# Reshaping an antibody against a Flavobacterium DUF4844 protein

The surface this antibody covers is built from helices and neighbouring loops, with acidic side chains scattered among hydrophobic and aromatic ones. It belongs to a DUF4844 domain-containing protein from Flavobacterium. All structures and binding effects here are computed, not measured, and may be mistaken.

Target sequence: MSKKEDLIIKLLELKSGCKFERNESLFYSGISDNALKMHLNKLLNNSIDDFIFKIKNGADKIEFQKLIEKGVNQFNSFNLDTEERERICLYYEEIMDIIKLESSDGILNKWMYGFDF

Starting antibody Fv: VH: EVQLQESGPSLVKPSQTLSLTCSVTGDSITKLFWSWIRKFPGNKLEYMGYIMGKGETYYHPSLKSRISITRDTSKNQHYLQLSSVTTEDTATYYCANLQGGYWGEGTLVTVSA VL: DIVLTQSPATLSVTPGDSVSLSCRASQSVGKELHWYQQKSHESPRLLIKYASTLLSGIPSRFSGSGSGTDFTLSINSVETEDFGMYFCQQLGSLPHTFGGGTKLEIK

Structure prediction before any mutation:
């Protein structure tokens, strides 16, 4: 009960935060196009909502990994460069830390460069 | 403020394993992508691979059977191992974060009988 | 693998000259082409990201241009500290690859 609630609180904090902003500790420039930034925030927030739903309904490792795959694939149509793709991977690693998921089973690497590892 | 420093033996015999350490200060290695690159005599640079914040790795296909990149998050270090070395592995080895443009000082490793 | 071909291999100039260094990719890298300077016994120094974005602390005499397969690093009025090797690098595809370099040397 309180364990699930703690995970959901941390995901809601990530959802409410300003994402895709400049972050010097990650060497990330941020997105200057406000329309694009808002759209990518919405996509990431939809993904966070999917994780919250699965936590509430009980999910295993495989189900969470499928949510990562579904989540990153939302970004495929935007022709993002490596800096944005790395940043997106780091957001999903942050989600993995929150939900205690040890590995994406190579999904993040495959998505970032389109290679099977 | 991120700083990287390579360390390890400067001389390795053929058929042995080359082992190097990258010590990172100024930020946590769990937050970024960390790469190994080597520079051969004649100024040719070769990308060797990376380790991602939660430990997923990529290896250059030509090295895949011989390379291992690992980490110790408690020491804020990551490691390169290259097995079965030959004299053709003689190079200056760098650890780096490529997005930030931060490179270590580099360490020359000579493979010689 | 994406091959990056730099030309010329060596460029001999007098301080004060303006120069252009070429990098050609074997297939499009969009704007994901980066430029490094490396002096003897030093680590590579990132000058320009994404074809044209000058890093903080890099002198304004450096500039970059290009997209797709053809890229140029320009140095207006070369200074004595600019002599050394210049490498291009692509980050958009794995394995990441580097050009063979252009040596900028004093005439």
């Amino acid at each position: 009960m309180s364990k699930k609630e703690d995970l959901i609180i941390k995901l809601l904090e990530l959802k409410s935060g300003c994402k895709f902003e400049r972050n010097e500790s990650l060497f990330y420039s941020g997105i200057s196009d406000n329309a694009l930034k808002m759209h990518l925030n919405k996509l990431l927030n939809n993904s966070i909502d999917d994780f919250i739903f699965k936590i509430k309904n009980g999910a295993d490792k495989i189900e969470f990994q499928k949510l990562i795959e579904k989540g990153v694939n939302q970004f495929n149509s935007f022709n993002l460069d490596t800096e944005e793709r790395e940043r997106i991977c780091l957001y999903y690693e942050e989600i993995m830390d929150i939900i205690k998921l040890e590995s994406s089973d190579g999904i993040l690497n495959k998505w970032m460069y389109g290679f099977d590892f | 403020e991120v700083q990287l420093q390579e360390s390890g033996p400067s001389l390795v015999k053929p058929s042995q394993t080359l082992s190097l350490t990258c010590s990172v200060t100024g930020d946590s290695i769990t937050k970024l992508f960390w790469s190994w690159i080597r520079k051969f005599p004649g100024n040719k640079l070769e990308y060797m691979g990376y380790i991602m914040g939660k430990g997923e790795t990529y290896y250059h296909p030509s090295l895949k059977s011989r390379i291992s990149i690992t980490r110790d998050t408690s020491k804020n270090q990551h490691y390169l191992q290259l097995s079965s070395v030959t004299t053709e592995d003689t190079a200056t080895y760098y650890c780096a974060n490529l997005q930030g443009g931060y490179w270590g000082e580099g360490t020359l490793v000579t493979v010689s009988a | 693998d994406i091959v990056l071909t730099q030309s010329p291999a060596t460029l001999s100039v007098t301080p004060g000259d303006s120069v252009s260094l070429s990098c050609r990719a074997s297939q499009s890298v969009g704007k994901e082409l980066h430029w490094y300077q490396q002096k003897s016994h030093e680590s590579p120094r990132l000058l320009i990201k994404y074809a044209s974005t000058l890093l903080s602390g890099i002198p304004s005499r450096f500039s970059g241009s290009g997209s797709g397969t053809d890229f140029t690093l320009s140095i207006n009025s070369v200074e004595t500290e600019d002599f050394g090797m210049y490498f291009c690098q692509q980050l958009g595809s794995l394995p990441h690859t580097f050009g063979g370099g252009t040596k900028l040397e004093i005439k």

Antibody residues are marked HC (heavy chain) or LC (light chain); unmarked residues are the target's. Numbering is sequential along each chain. Each mutant is made from, and compared with, the baseline: the best design so far.

## HC tyrosine 50 to phenylalanine, HC asparagine 97 to tyrosine

Relative to the baseline, would these swaps be expected to raise or lower binding?

Prediction: Lower it, most likely, and sharply. In CDR-H2, HC Tyr50 hydrogen-bonds to Asn109. Phenylalanine keeps the packing against Asn109 and Tyr113 but lacks the bonding hydroxyl. HC Tyr97, in CDR-H3, touches Phe27 as asparagine does. The missing hydroxyl is a plausible cause, though either swap could contribute.

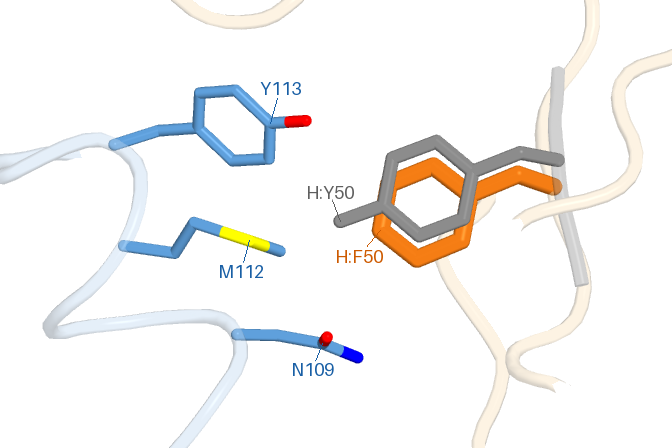
HC tyrosine 50 to phenylalanine, with the old side chain gray, the new one orange, and target Asn109, Met112 and Tyr113 blue. Here and below, any dashes link polar atoms that lie close in one sampled model; the text counts only contacts that most of the models share.

## HC lysine 54 to tryptophan, HC glutamate 56 to glutamine

If these were the only differences from the baseline, would binding remain the same?

Prediction: No, it would decrease greatly. In the baseline's CDR-H2, HC Lys54 forms a salt bridge with Asp97, and HC Glu56 hydrogen-bonds to Ser104. The mutant cannot be placed reliably on the target, so its contacts are unknown. Losing both charges while adding a bulky ring may be responsible.

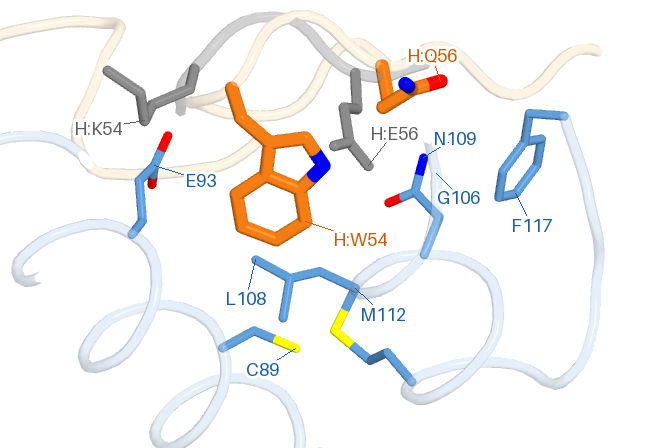
HC lysine 54 to tryptophan and HC glutamate 56 to glutamine, near target Glu93, Gly106 and Asn109.

## HC glutamine 99 to arginine, LC serine 93 to threonine

Consider these swaps together. Do they raise, lower or preserve binding?

Prediction: They raise it. HC Gln99, in CDR-H3, rests against Glu83 and Glu86. Arginine brings positive charge to this acidic patch, forming a salt bridge with Glu86 and a hydrogen bond to Thr82. LC Thr93, in CDR-L3, only grazes Tyr113, so arginine is the likelier contributor. Both swaps enter the baseline.

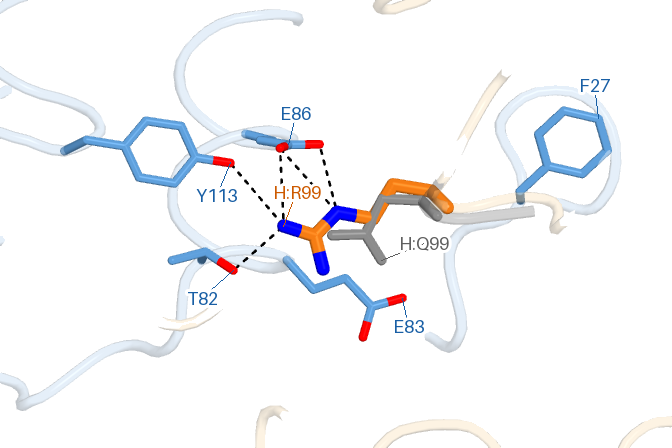
HC glutamine 99 to arginine, near target Thr82, Glu83 and Glu86.

## HC leucine 32 to histidine, HC asparagine 97 to phenylalanine

Comment on whether this pair favours or disfavours binding.

Prediction: It disfavours binding. HC Leu32, in CDR-H1, packs against Leu26 and Phe27, whereas histidine reaches only Leu26. HC Phe97 retains contact with Phe27 but finds no new partner. A polar ring may suit this greasy patch less well than leucine, although the swaps are not separated.

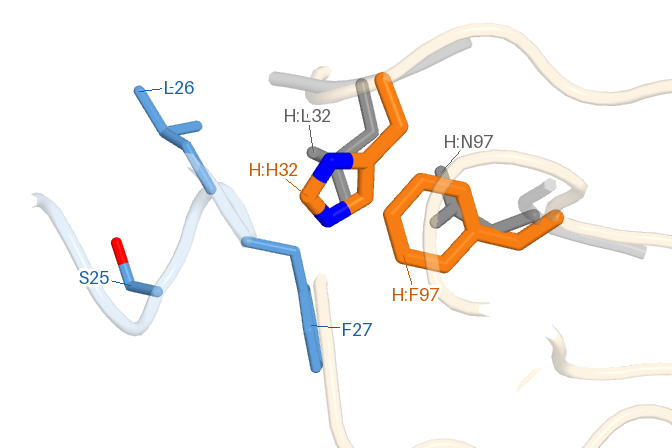
HC leucine 32 to histidine and HC asparagine 97 to phenylalanine, near target Leu26 and Phe27.

## HC lysine 54 to arginine

Would this swap be expected to strengthen or weaken the baseline's binding?

Prediction: Weaken it, most likely. Arginine keeps the Asp97 salt bridge and adds a hydrogen bond to the Leu101 backbone, but loses lysine's packing on Met96 and Glu102. Nearby, HC Glu56 loses its bonds to the Asp105 and Gly106 backbone. Charge alone seems insufficient here: lysine's slimmer tip may fit better.

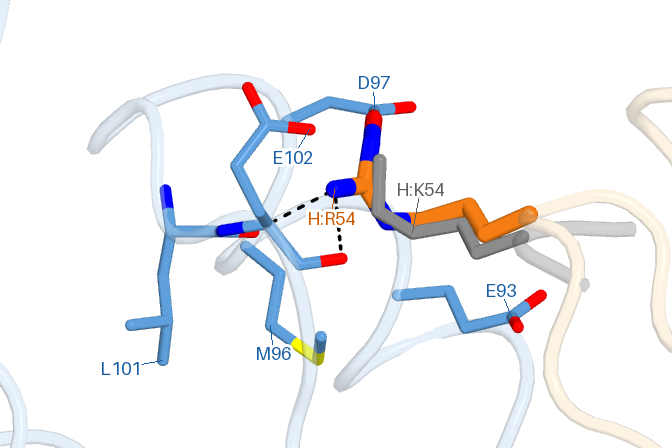
HC lysine 54 to arginine, near target Met96, Asp97 and Leu101.

## HC lysine 54 to arginine, LC glutamate 32 to alanine

With only these changes, would binding stay the same?

Prediction: No, it would decrease. HC Arg54 makes the same trade as before. In CDR-L1, alanine removes a negative charge close to Asp81, but also gives up glutamate's hydrogen bonds to Thr82. Since arginine alone already lowers predicted binding, alanine's own effect is unclear.

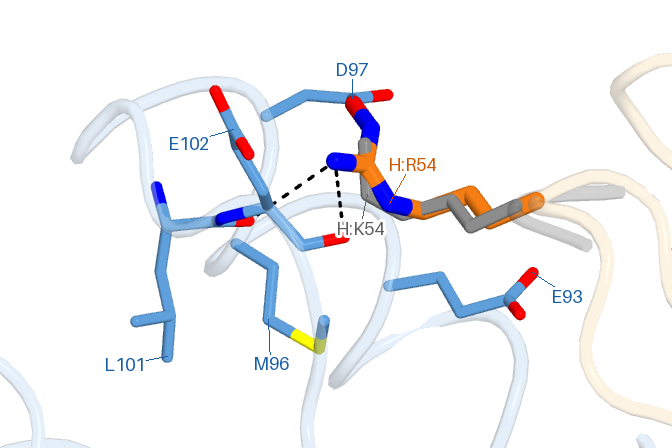
HC lysine 54 to arginine, near target Glu93, Asp97 and Glu102.

## HC methionine 52 to asparagine, HC arginine 99 to asparagine

Consider this double mutant. Is binding raised, lowered or preserved?

Prediction: It is lowered substantially. HC Met52, in CDR-H2, lies against Glu93 and Leu108; the shorter asparagine merely brushes Glu93 and Asn109. HC Asn99 hydrogen-bonds to Glu86 but surrenders the salt bridge and the Thr82 bond. Lost hydrophobic packing and lost charge pairing could both matter.

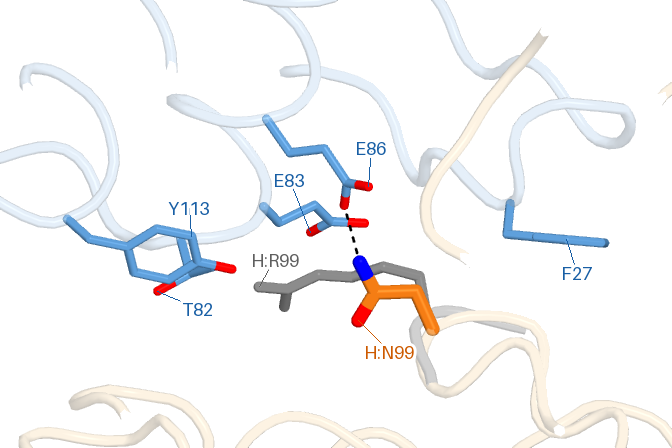
HC arginine 99 to asparagine, near target Thr82, Glu83 and Glu86.

## HC phenylalanine 33 to tyrosine, HC tyrosine 50 to proline

Comment on whether these swaps favour or disfavour binding.

Prediction: They strongly disfavour it. HC Tyr33, in CDR-H1, gains a hydrogen bond to Glu93 while losing contact with Met112. HC Pro50 makes no lasting contact, abandoning tyrosine's hold on Asn109 and Met112. Proline may also distort the local backbone, making it the likelier cause.

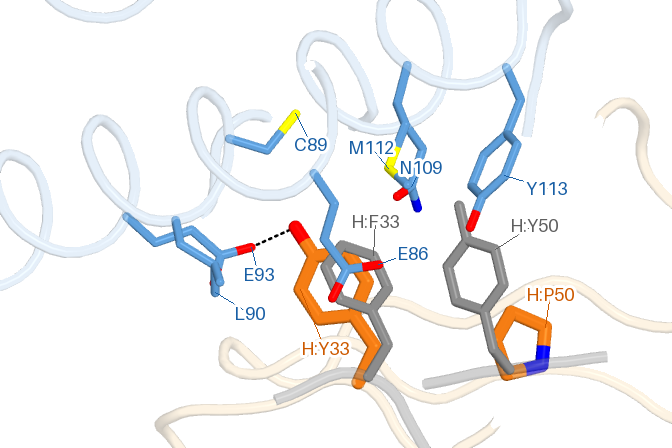
HC phenylalanine 33 to tyrosine and HC tyrosine 50 to proline, near target Glu93, Asn109 and Met112.

## HC phenylalanine 33 to tyrosine, HC glutamate 56 to aspartate

Relative to the baseline, should this pair raise or lower binding?

Prediction: Neither; binding would likely stay about the same. Here HC Tyr33 packs on Glu86, Leu90 and Met112 just as phenylalanine does. The shorter HC Asp56 hydrogen-bonds to Ser103 and Ser104 but loses glutamate's bonds to the backbone from Ser104 to Gly106. The swaps could each be neutral, or could cancel.

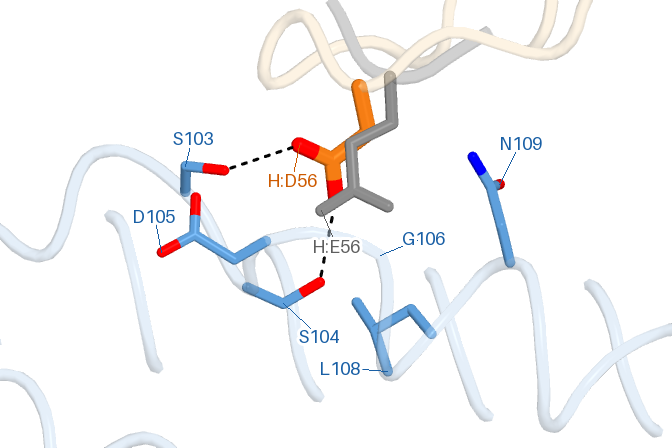
HC glutamate 56 to aspartate, near target Ser103, Ser104, Asp105 and Gly106.

## HC phenylalanine 33 to tyrosine

If this were the only difference from the baseline, would binding remain the same?

Prediction: No, it would increase. The ring keeps its packing on Glu86, Leu90 and Met112, and the added hydroxyl hydrogen-bonds to Glu93. Tyrosine seems to suit a hydrophobic patch with an acidic rim. This suggests that HC Pro50 and HC Asp56 mask its benefit in the preceding mutants. HC Tyr33 joins the baseline.

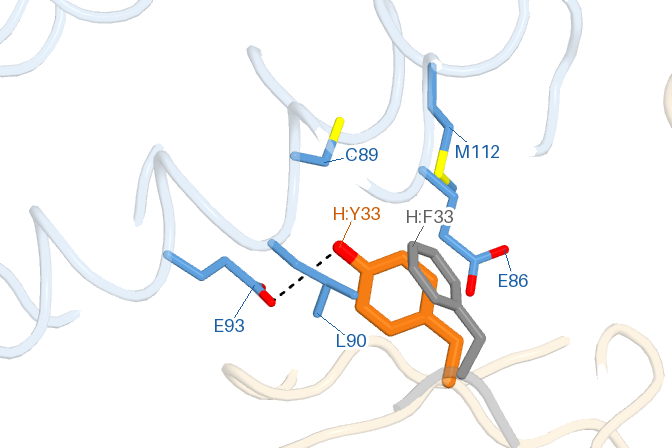
HC phenylalanine 33 to tyrosine, near target Leu90, Glu93 and Met112.

## HC tyrosine 33 to phenylalanine, LC histidine 96 to methionine

Consider these swaps. Do they raise, lower or preserve binding?

Prediction: They lower it. Restoring phenylalanine removes the Glu93 hydrogen bond. In CDR-L3, methionine still touches Tyr113 but loses histidine's hydrogen bond to it. The reversion alone could explain the drop, so methionine's cost is uncertain.

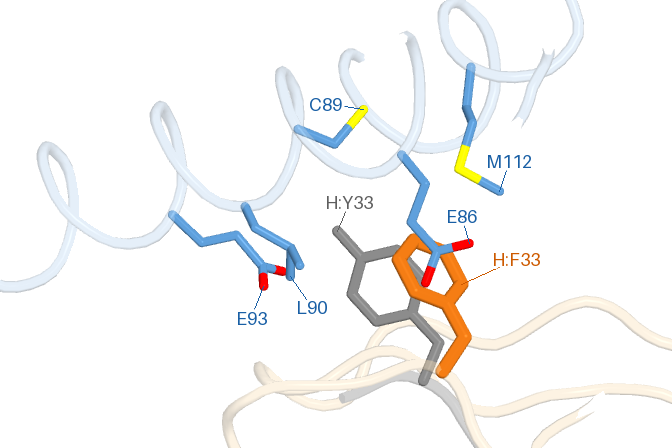
HC tyrosine 33 to phenylalanine, near target Glu86, Leu90 and Glu93.

## HC leucine 98 to phenylalanine, LC tyrosine 50 to lysine

Comment on whether this combination favours or disfavours binding.

Prediction: It favours binding. HC Leu98, in CDR-H3, has no persistent partner, while the larger phenylalanine reaches Glu86, Met112 and Tyr113. In CDR-L2, lysine replaces tyrosine's hydrogen bond to Glu83 with salt bridges to Asp81 and Glu83. Added packing and complementary charge may both help, even though HC Leu32 and HC Asn97 slip off Phe27. Both swaps pass into the baseline.

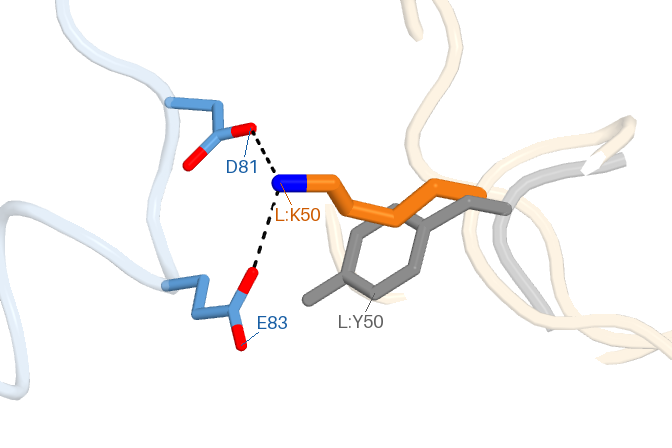
LC tyrosine 50 to lysine, near target Asp81 and Glu83.

## HC phenylalanine 98 to aspartate, LC glutamate 32 to threonine

Would these swaps be expected to raise or lower the baseline's binding?

Prediction: Neither; they would likely leave it roughly unchanged. HC Asp98 forfeits the ring's packing and puts negative charge beside Glu86. LC Thr32 loses the Thr82 hydrogen bonds but removes a like charge near Asp81. That relief, and a new bond from HC Arg99 to Tyr113, may compensate, but the contacts do not fully explain the result.

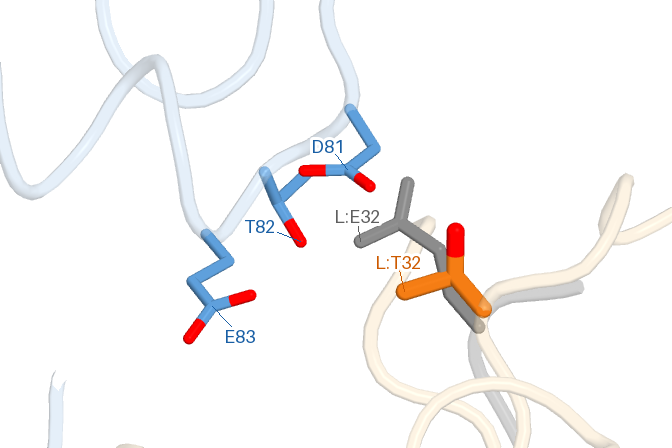
LC glutamate 32 to threonine, near target Asp81, Thr82 and Glu83.

## HC methionine 52 to tyrosine, LC lysine 49 to leucine

If nothing else changed, would binding remain the same?

Prediction: No, it would fall steeply. HC Tyr52 gives up methionine's packing on Leu108 and Asn109 and hydrogen-bonds to Glu93, while HC Tyr33 loses its own bond there. The tyrosines may compete for that acid. LC Lys49, a framework residue, bonds to Ser29 and forms a salt bridge with Glu83; leucine does neither and only skims Phe27. Either swap could be costly.

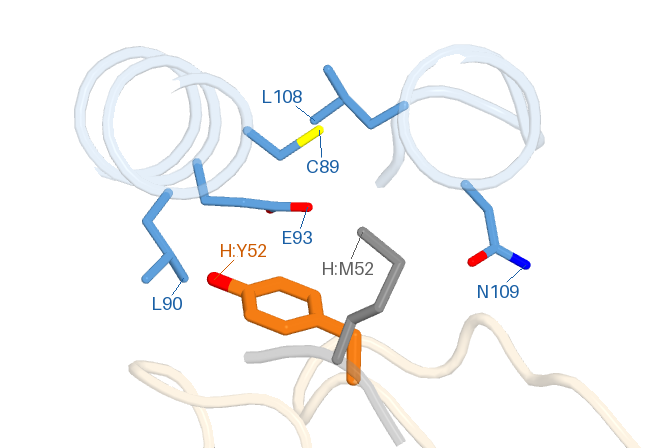
HC methionine 52 to tyrosine, near target Glu93, Leu108 and Asn109.

## HC tyrosine 50 to proline, HC lysine 54 to asparagine

Consider this pair. Does it raise, lower or preserve binding?

Prediction: It lowers binding greatly. Proline again leaves Asn109 and Met112 untouched. HC Asn54, short and neutral, contacts Ser103 in place of lysine's Asp97 salt bridge and packing on Glu93, Met96 and Glu102. Neighbouring CDR-H2 contacts also disappear, suggesting a wider disturbance of the loop.

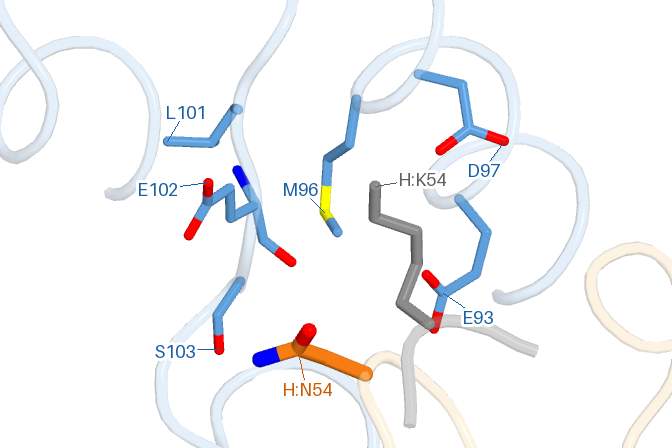
HC lysine 54 to asparagine, near target Met96, Asp97 and Ser103.

## HC tyrosine 50 to serine, LC threonine 93 to lysine

Comment on whether these changes favour or disfavour binding.

Prediction: They disfavour it. Serine has a hydroxyl but appears too short to reach Asn109 or Met112. LC Lys93, like threonine, only brushes Tyr113. The loss at HC position 50 is the likelier cause, and the baseline stands.

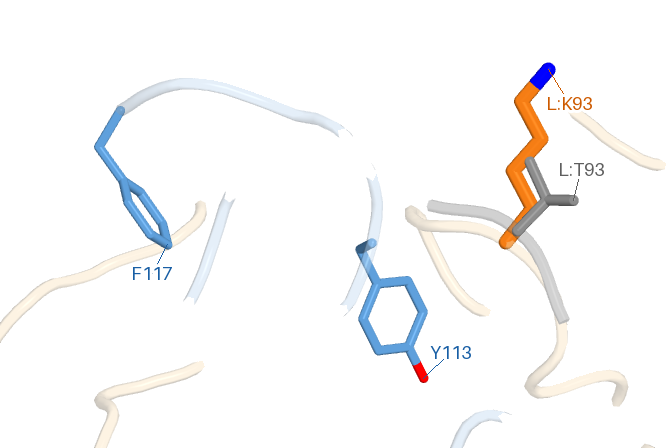
LC threonine 93 to lysine, near target Tyr113 and Phe117.

## The resulting design

The best design carries HC Tyr33, HC Phe98, HC Arg99, LC Lys50 and LC Thr93. It is predicted to bind far better than the starting antibody, with a confidently modelled interface.

Final sequence: VH: EVQLQESGPSLVKPSQTLSLTCSVTGDSITKLYWSWIRKFPGNKLEYMGYIMGKGETYYHPSLKSRISITRDTSKNQHYLQLSSVTTEDTATYYCANFRGGYWGEGTLVTVSA VL: DIVLTQSPATLSVTPGDSVSLSCRASQSVGKELHWYQQKSHESPRLLIKKASTLLSGIPSRFSGSGSGTDFTLSINSVETEDFGMYFCQQLGTLPHTFGGGTKLEIK

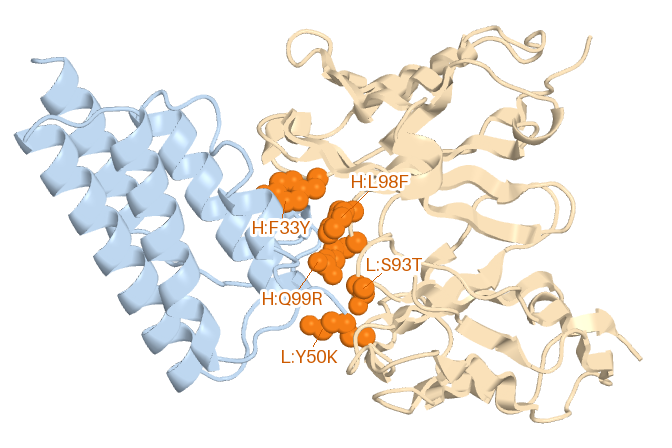
The whole final complex, with the target pale blue, the antibody pale orange and side chains that differ from the start as orange spheres.

## What this target wants

The predictions favour positive charge facing Asp81, Glu83 and Glu86, supplied by HC Arg99, LC Lys49 and LC Lys50, although none is tested alone. Opposite Asp97, they prefer lysine to arginine at HC position 54.

They also favour tyrosines that both pack and hydrogen-bond: HC Tyr33 between Leu90, Met112 and Glu93, and HC Tyr50 against Asn109. Flexible, hydrophobic HC Met52 covers Leu108, and HC Glu56 reaches the backbone of Asp105 and Gly106. HC Phe98 adds packing, but may be dispensable.

The models argue against shortening HC Tyr50 or removing its hydroxyl, replacing HC Met52 or HC Lys54, and putting aromatics at HC position 97. Most of that evidence comes from paired swaps, so individual costs remain uncertain.